# Fitting a nanobody to a DUF493 protein

The target is a DUF493 domain-containing protein from Nautilia sp. Its binding site spans a sheet rich in aromatic side chains, a neighbouring helix and the N-terminal tail. The binder is a 122-residue nanobody.

Target sequence: MEKNQEAKINYPCEWEFCVFGKDKEKLHDAIKECLPNHFDHKHSKSHKSFHSQKAKVIVNSEEERNELYKKLQEHPEVKFIL

Starting nanobody: QVQLVESGGGSVQPGGSLRLSCVVSGYTFNNLDVGWFRQVPGKGLEWVSGIIPIVGYTYYADSVKGRFTISQDNAKNTVYLQMNSLKPEDTAMYYCAARSIYSRLPYYYDYWGKGTQVTVSS

In silico complex, binder last:
């Protein structure tokens, strides 16, 4: 059952993606490619064999947020996203 | 078939503590994003906390940061939610939910438990 997929969010808003990959520098470049208007790009601690990085964007709609999520997810250097 | 079974709910006084458990079966535990949601009668579901077992990454809603701690025991395919400094507004049905970390559906949780009740009152 697909409950709670409709949490109310007021747009436009700041959205922070947390992105995981195997190569720190390639992950950094992936974020720059996929999120050209991002800000507050932060590198996080290594998590076993993964690195995480965070980046914020202003999103104007749920559709735009989900489009950016899918763009990141399709990048070969991105293994998964929060 | 994926199953999530919650336990550990109950009644406590304000300031008290409870520890919820969510036992996961029927899916590779390390490939999941496991989260806790809660629902107050007459209101919508609220996301509370999440954990990514393969990396041990934890994250929290602002309303529970500093009071709740999510953790895992990989040997038991179990996620825990330690709830401290409980307030009356934490009263809710608590659900464990999961999604594949490789899911192509942004922020959809496909698998849900039946819930465990937490009641915080004097």
């Amino acid at each position: 059952m697909e409950k709670n997929q409709e949490a109310k969010i007021n747009y436009p808003c700041e959205w922070e993606f947390c992105v995981f990959g195997k190569d720190k520098e390639k992950l950094h470049d992936a974020i720059k490619e996929c999120l050209p208007n991002h800000f507050d790009h932060k590198h996080s601690k290594s998590h076993k064999s993964f690195h995480s990085q965070k980046a914020k964007v202003i999103v104007n709609s749920e559709e735009e947020r989900n489009e950016l999520y899918k763009k990141l997810q399709e990048h070969p250097e991105v293994k998964f996203i929060l | 078939q994926v199953q999530l079974v919650e336990s550990g709910g109950g009644s406590v006084q304000p300031g008290g503590s409870l520890r919820l458990s969510c036992v996961v079966s029927g899916y590779t535990f390390n490939n999941l994003d496991v989260g806790w949601f809660r629902q107050v009668p007459g209101k919508g579901l609220e996301w509370v906390s999440g954990i990514i077992p393969i990396v041990g990454y934890t994250y929290y809603a602002d309303s529970v940061k500093g009071r709740f701690t999510i953790s895992q025991d990989n040997a038991k395919n179990t996620v825990y939610l330690q709830m401290n400094s409980l307030k009356p507004e934490d009263t809710a049905m608590y659900y464990c939910a999961a999604r594949s970390i490789y899911s192509r559906l942004p922020y959809y949780y496909d698998y849900w438990g039946k819930g465990t009740q937490v009641t915080v009152s004097s």

All structures and binding outcomes here are computed predictions, with no experiment behind them. Residues are numbered sequentially along each chain, not by an antibody scheme.

At the start, the binder's CDR2 loop lays Ile52, Ile54, Val55, Tyr57 and Tyr59 over a sheet patch that includes target Phe20, His47, Phe50, Phe80 and Leu82. In CDR3, Ile101 also meets target Phe80, while Arg99, Ser103, Pro106 and Tyr107 reach the helix. Each variant is made from the running best and compared with it.

## CDR3 at the helix, CDR2 on the sheet

Q: Do R104Y and P106M together raise predicted binding?

A: No, they lower it. Binder Pro106 rests against target Asn66, Tyr69 and Lys70, whereas binder Arg104 only grazes Lys70 and Gln73. Losing proline's rigidity may loosen the loop, but the variant cannot be placed reliably, so its contacts are unknown.

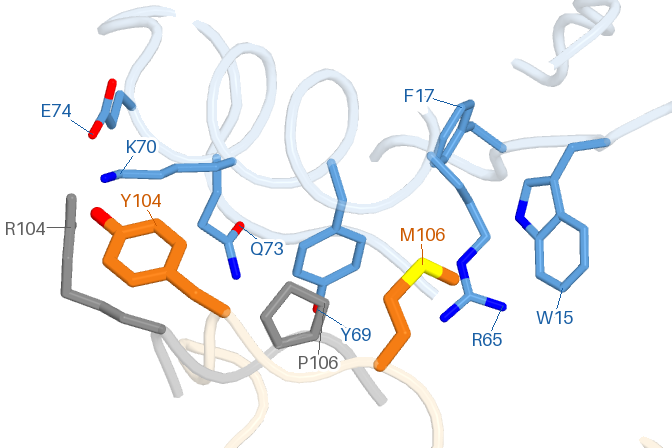
P106M and R104Y near target Trp15, Tyr69, Lys70 and Gln73, with old side chains gray, new ones orange and target residues blue. Here and below, any dashes link polar atoms that lie close in one sampled model; a bond that most other predictions lack is treated as absent in the text.

Q: Where does the variant with V55L and S103L land relative to the running best?

A: Far below it in predicted binding. Binder Val55 sits among target Phe20, His47, Phe50 and Phe80, and the backbone of binder Ser103 hydrogen-bonds to target Gln73. Leucine is larger than either and may crowd these spots, though no dependable pose emerges to check this.

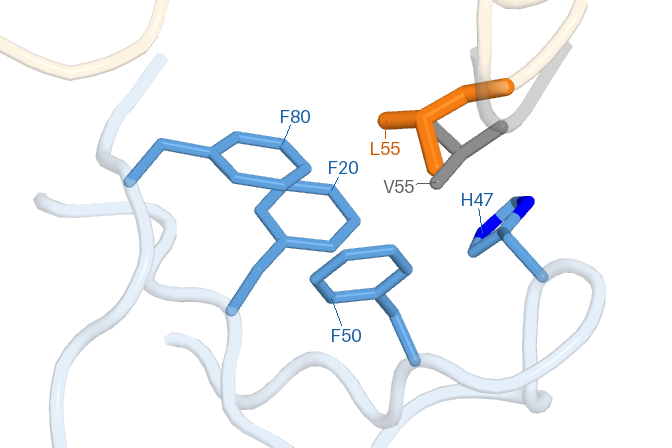
V55L among target Phe20, His47, Phe50 and Phe80.

Q: Could you say whether R104Y with Y108G is a favourable change?

A: No, it is predicted to be unfavourable, and the binding geometry becomes uncertain. Glycine removes the binder ring that lies against target Gln5 and makes the backbone more flexible. R104Y has now appeared in two weaker variants, but never alone, so its share is unclear.

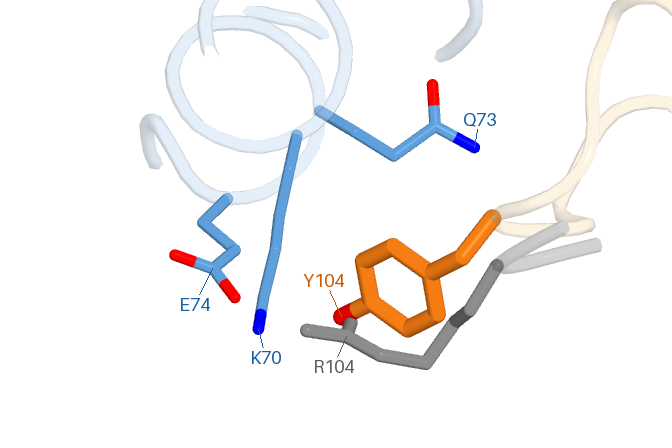
R104Y beside target Lys70, Gln73 and Glu74.

## Around target Phe50 and Phe80

Q: Does the I54R substitution tend to improve or spoil binding?

A: It spoils predicted binding badly. Binder Ile54 nestles against target Phe50 and Phe80, and with arginine there is no convincing placement. A long, charged side chain probably pays too much to shed water beside these nonpolar rings.

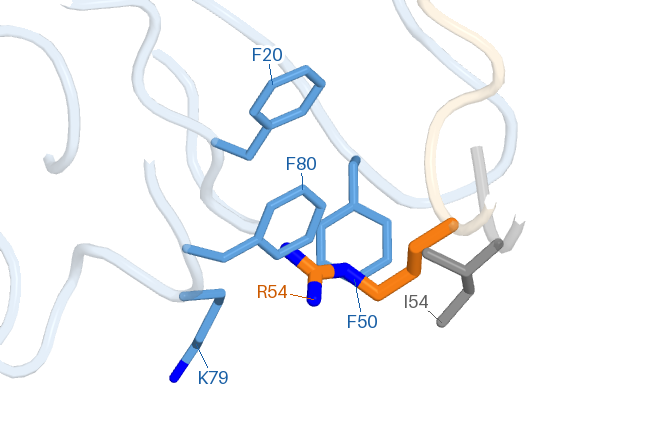
I54R, laid onto the earlier design's pose, near target Phe20, Phe50, Lys79 and Phe80.

Q: What is the predicted consequence of I54T for target engagement?

A: Probably much weaker engagement, again without a settled pose. Threonine branches like isoleucine but is shorter and carries a hydroxyl. Branching alone seems insufficient, and the two target phenylalanines likely need more hydrocarbon surface.

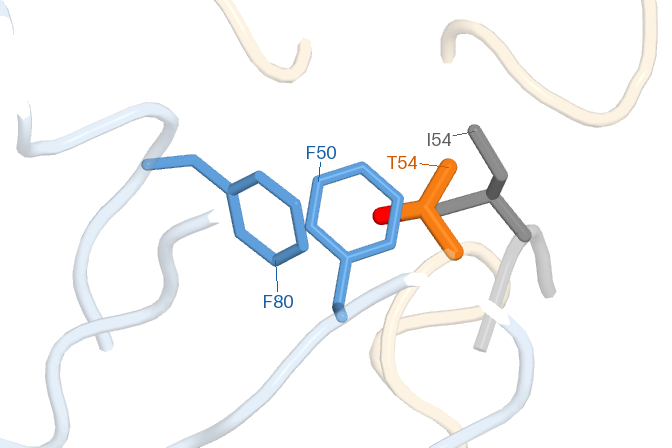
I54T, laid onto the earlier design's pose, beside target Phe50 and Phe80.

Q: Do I54L and I101L together raise predicted binding?

A: They do, and both are carried forward. Binder Leu54 keeps target Phe50 but leaves Phe80, which binder Leu101 still touches. Binder Arg99 gains a hydrogen bond to the backbone of target Ile81, while binder Val55 loses target Phe20 and binder Tyr57 loses its bond to target Lys54. The leucines preserve the nonpolar character, and their different shape may let the loops settle better.

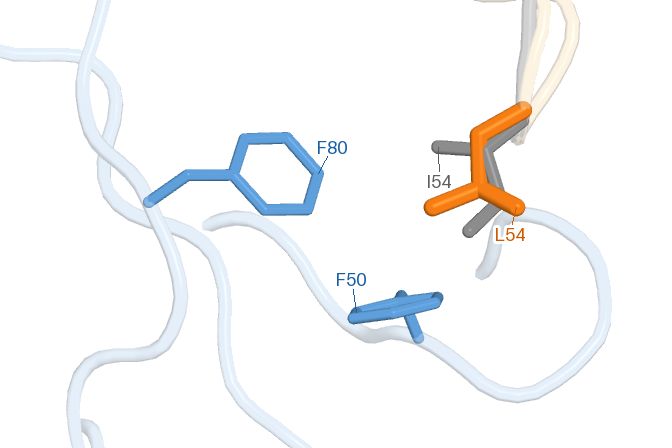
I54L beside target Phe50 and Phe80.

Q: Where does the variant with I52V and L101R land relative to the running best?

A: Far below it, by prediction. Valine shortens binder Ile52, which covers target Phe80 and Leu82, and arginine brings charge to another partner of Phe80. Either could disturb this greasy patch, and there is no trustworthy pose to tell them apart.

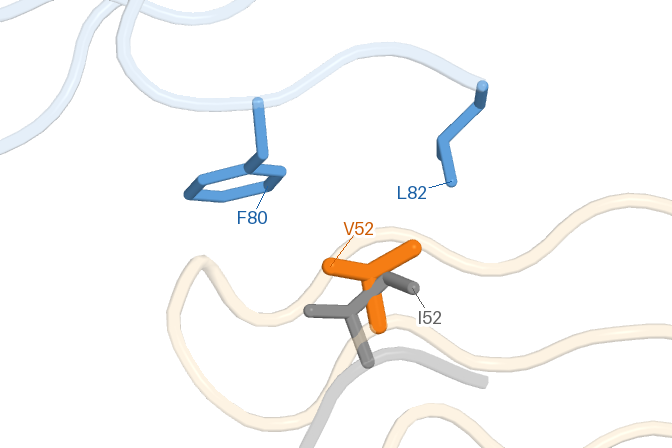
I52V, laid onto the earlier design's pose, near target Phe80 and Leu82.

## Across the sheet and helix

Q: Is Y107L a favourable change for binding the target?

A: No, it is modelled as strongly unfavourable. Binder Tyr107 lies among target Trp15, Arg65, Tyr69 and Leu82, hydrogen-bonding to Trp15 and the Leu82 backbone. Leucine touches only target Glu6 and Trp15 and makes neither bond. Binder Pro106 also slips off target Asn66 and Lys70, and new contacts elsewhere apparently cannot compensate.

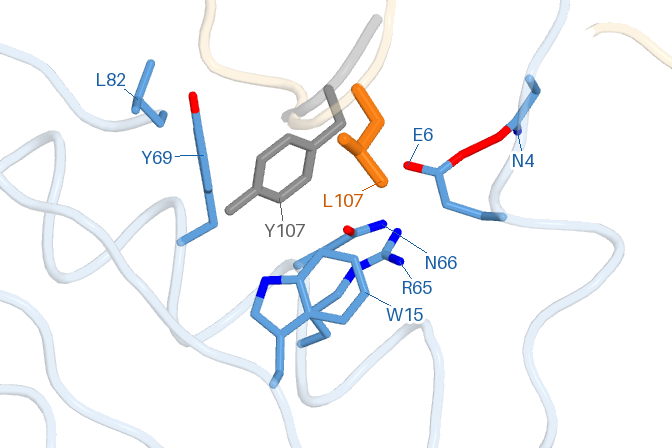
Y107L among target Glu6, Trp15, Arg65, Tyr69 and Leu82.

Q: What would you predict for target engagement with I52F and Y109N?

A: Probably much weaker engagement. Binder Tyr109 has no lasting target contact at this stage, so an oversized ring against target Phe80 and Leu82 is a tempting explanation. Yet the variant has no reliable pose, and asparagine could also alter the shape of CDR3.

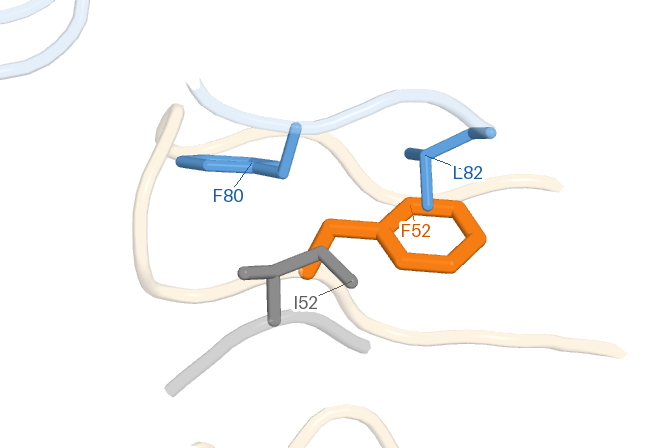
I52F, laid onto the earlier design's pose, near target Phe80 and Leu82.

Q: Do L54F and S103L tend to improve or spoil binding?

A: They are expected to spoil it severely, and the complex is left poorly defined. Phenylalanine is nonpolar but may be too bulky beside target Phe50. S103L, next to target Gln73, also featured in an earlier large drop, so either substitution could be responsible.

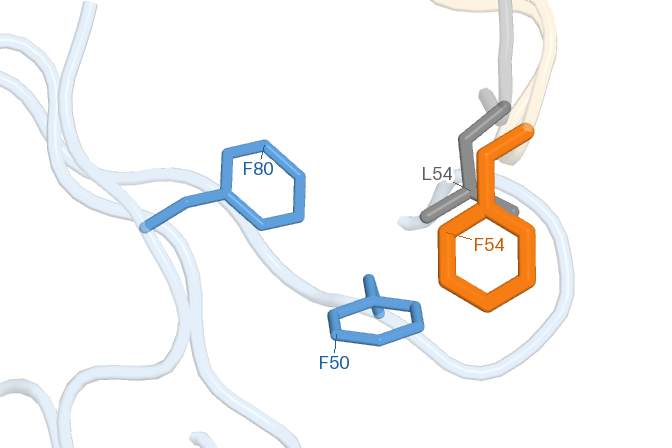
L54F beside target Phe50 and Phe80.

## The rim and the target's N-terminal tail

Q: Does L105R raise predicted binding?

A: It does, and Arg105 joins the running best. Neither side chain at this CDR3 position holds a steady target contact, so contacts do not explain the gain. Arginine may simply suit a water-facing spot better than leucine.

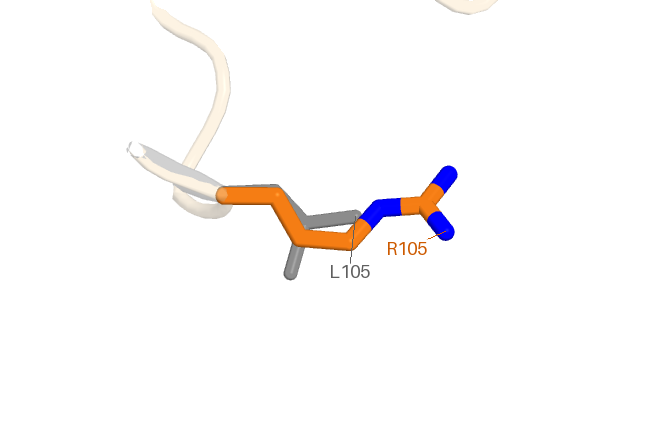
L105R, with no target residue close enough to be drawn.

Q: Where does the variant with N31D and Y108I land relative to the running best?

A: Above it in predicted binding, so both substitutions stay. Binder Tyr108, by now against target Met1, gives way to an isoleucine against Glu2, and the binder's framework Glu46 picks up target Glu6. Position 31 in CDR1 has no steady contact before or after. A better fit to the tail is plausible, but neither substitution can be credited alone.

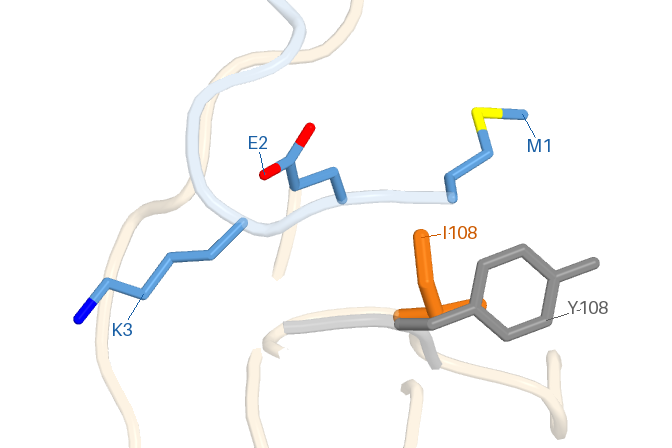
Y108I beside target Met1, Glu2 and Lys3.

## The loops over the central site

Q: Could you say whether L101R alone is a favourable change?

A: No, the prediction is strongly unfavourable. Arginine still touches target Phe80, but the binder's framework Phe37 and Leu45 lose their hold on target Lys3, Met1 and Glu6, even as contacts form with target Gln5 and Phe20. Accommodating a charge at the nonpolar patch may disturb distant parts of the interface.

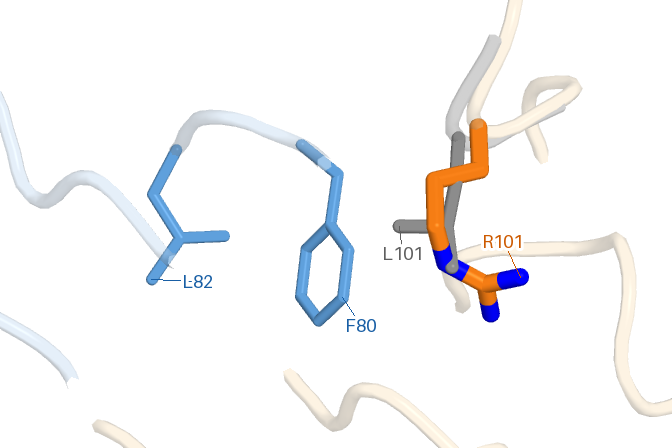
L101R near target Phe80 and Leu82.

Q: What is the predicted consequence of Y57G with R104K for target engagement?

A: Probably much weaker engagement. Binder Tyr57 covers target Phe20, His47 and Leu82, and glycine keeps none of this. The pose shifts, and framework contacts with the tail are lost. Binder Lys104 skims target Lys70 and Gln73 just as arginine does, so the missing ring is the likelier cause.

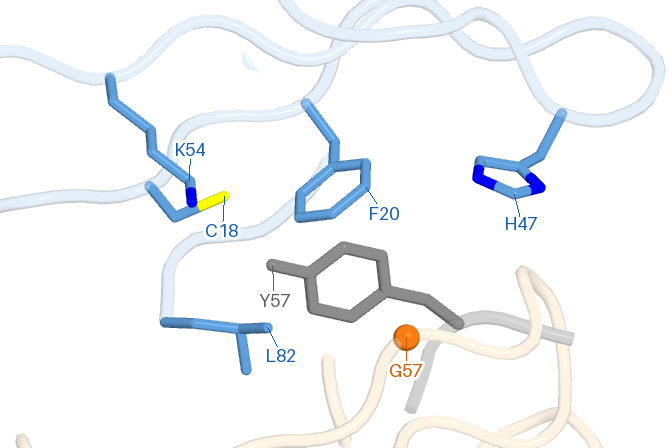
Y57G near target Cys18, Phe20, His47, Lys54 and Leu82.

Q: Do P106H and Y109F tend to improve or spoil binding?

A: They greatly spoil predicted binding. Binder His106 keeps target Tyr69 and trades Asn66 and Lys70 for Trp15, Phe17 and a hydrogen bond to Arg65. Binder Tyr109 by now touches target Lys3 and bonds backbone to backbone with Met1, but phenylalanine does neither. Binder Arg99 also loses its bond to target Ile81. The histidine's new contacts may come at the expense of the wider fit.

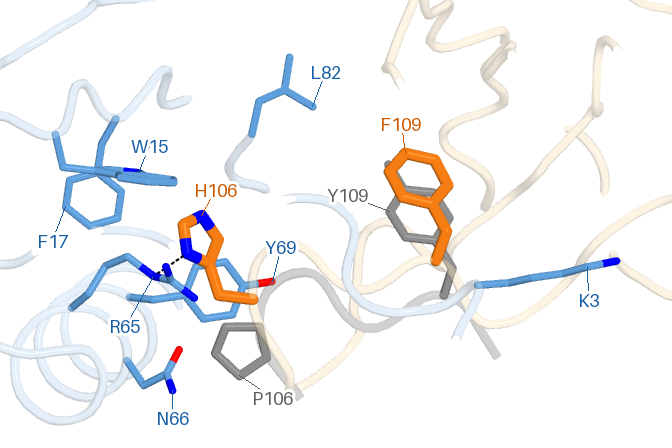
P106H and Y109F near target Lys3, Trp15, Phe17, Arg65 and Tyr69.

Q: Does L101I, which restores the starting residue, raise predicted binding?

A: No, it lowers it. Isoleucine still meets target Phe80, but binder Phe37 and Leu45 lose contacts with the tail. The two side chains are isomers, so shape appears to matter here as well as greasiness. This hints that Leu101 contributed to the earlier paired gain, although the background now differs.

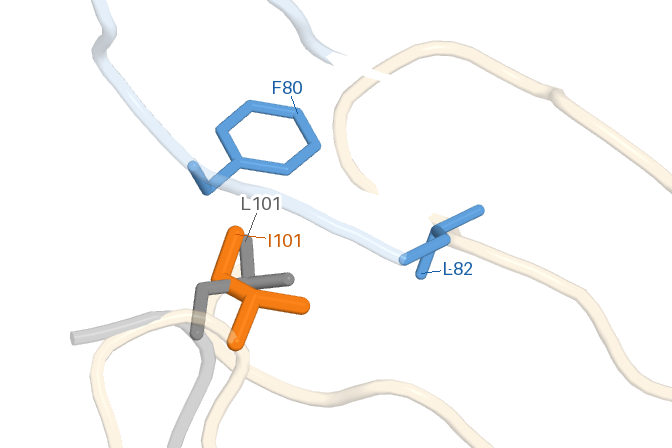
L101I near target Phe80 and Leu82.

Q: Where does the variant with S103E and Y107F land relative to the running best?

A: Far below it in computed binding. Binder Phe107 retains only packing against target Trp15, without tyrosine's hydrogen bonds. Binder Glu103 keeps the backbone bond to target Gln73 and adds one to Tyr69, while binder Arg104 gains a salt bridge to target Glu74. The missing hydroxyl is the likelier cause, consistent with Y107L, though it is not isolated here.

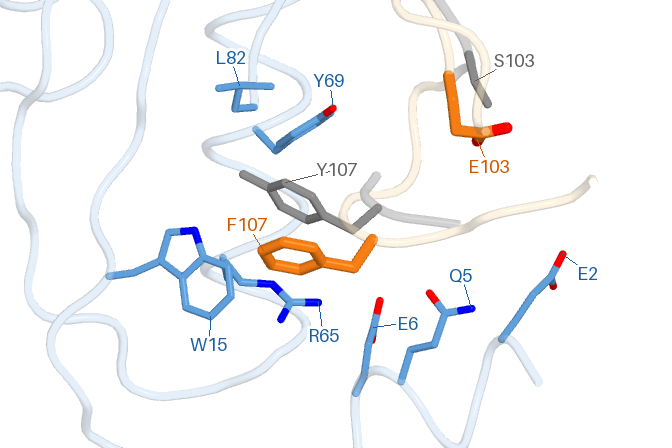
Y107F and S103E with target Glu2, Trp15, Arg65, Tyr69 and Leu82.

Q: Is L101M a favourable change for binding the target?

A: No, it is predicted to be unfavourable. Methionine lies against target Phe80 as leucine does, so the contacts leave the drop unexplained. Its more flexible chain may cost more to hold in place.

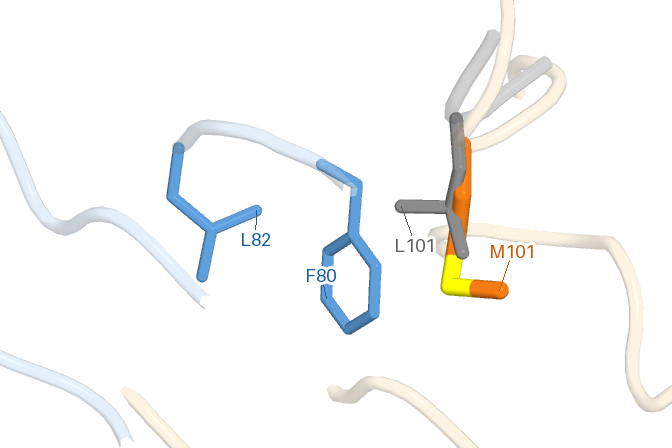
L101M near target Phe80 and Leu82.

## The whole interface

The overall best design carries N31D, I54L, I101L, L105R and Y108I. Its predicted binding is far better than that of the start, and its interface is modelled with confidence.

Final nanobody: QVQLVESGGGSVQPGGSLRLSCVVSGYTFNDLDVGWFRQVPGKGLEWVSGIIPLVGYTYYADSVKGRFTISQDNAKNTVYLQMNSLKPEDTAMYYCAARSLYSRRPYIYDYWGKGTQVTVSS

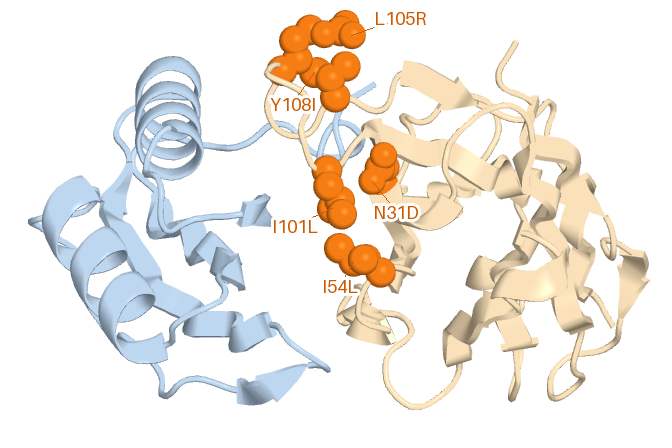
The final complex, with the target pale blue, the binder pale orange and side chains that differ from the start as orange spheres.

Over target Phe50, Phe80 and Leu82, the predictions favour medium-sized aliphatic side chains: binder Ile52, Leu54, Val55 and Leu101, with the ring of Tyr57 alongside. The evidence is cleanest at binder position 101, where leucine beats isoleucine, methionine and especially arginine, and at 54, where arginine and threonine each fare far worse than isoleucine.

Towards the helix, they favour tyrosine at binder position 107, which combines broad packing with hydrogen bonds to target Trp15 and the Leu82 backbone. Binder Pro106, Arg99 and the Ser103 backbone complete this side. At the rim, arginine is preferred to leucine at binder position 105, while binder Ile108, Tyr109 and nearby framework residues hold the target's tail in the final model.

The predictions argue against putting charge or polarity on the phenylalanine patch, and against replacing binder Tyr107. Less directly, because those substitutions come in pairs, they also discourage resizing the aliphatic CDR2 residues, removing the Tyr57 ring, or replacing Ser103 or Pro106 in the binder.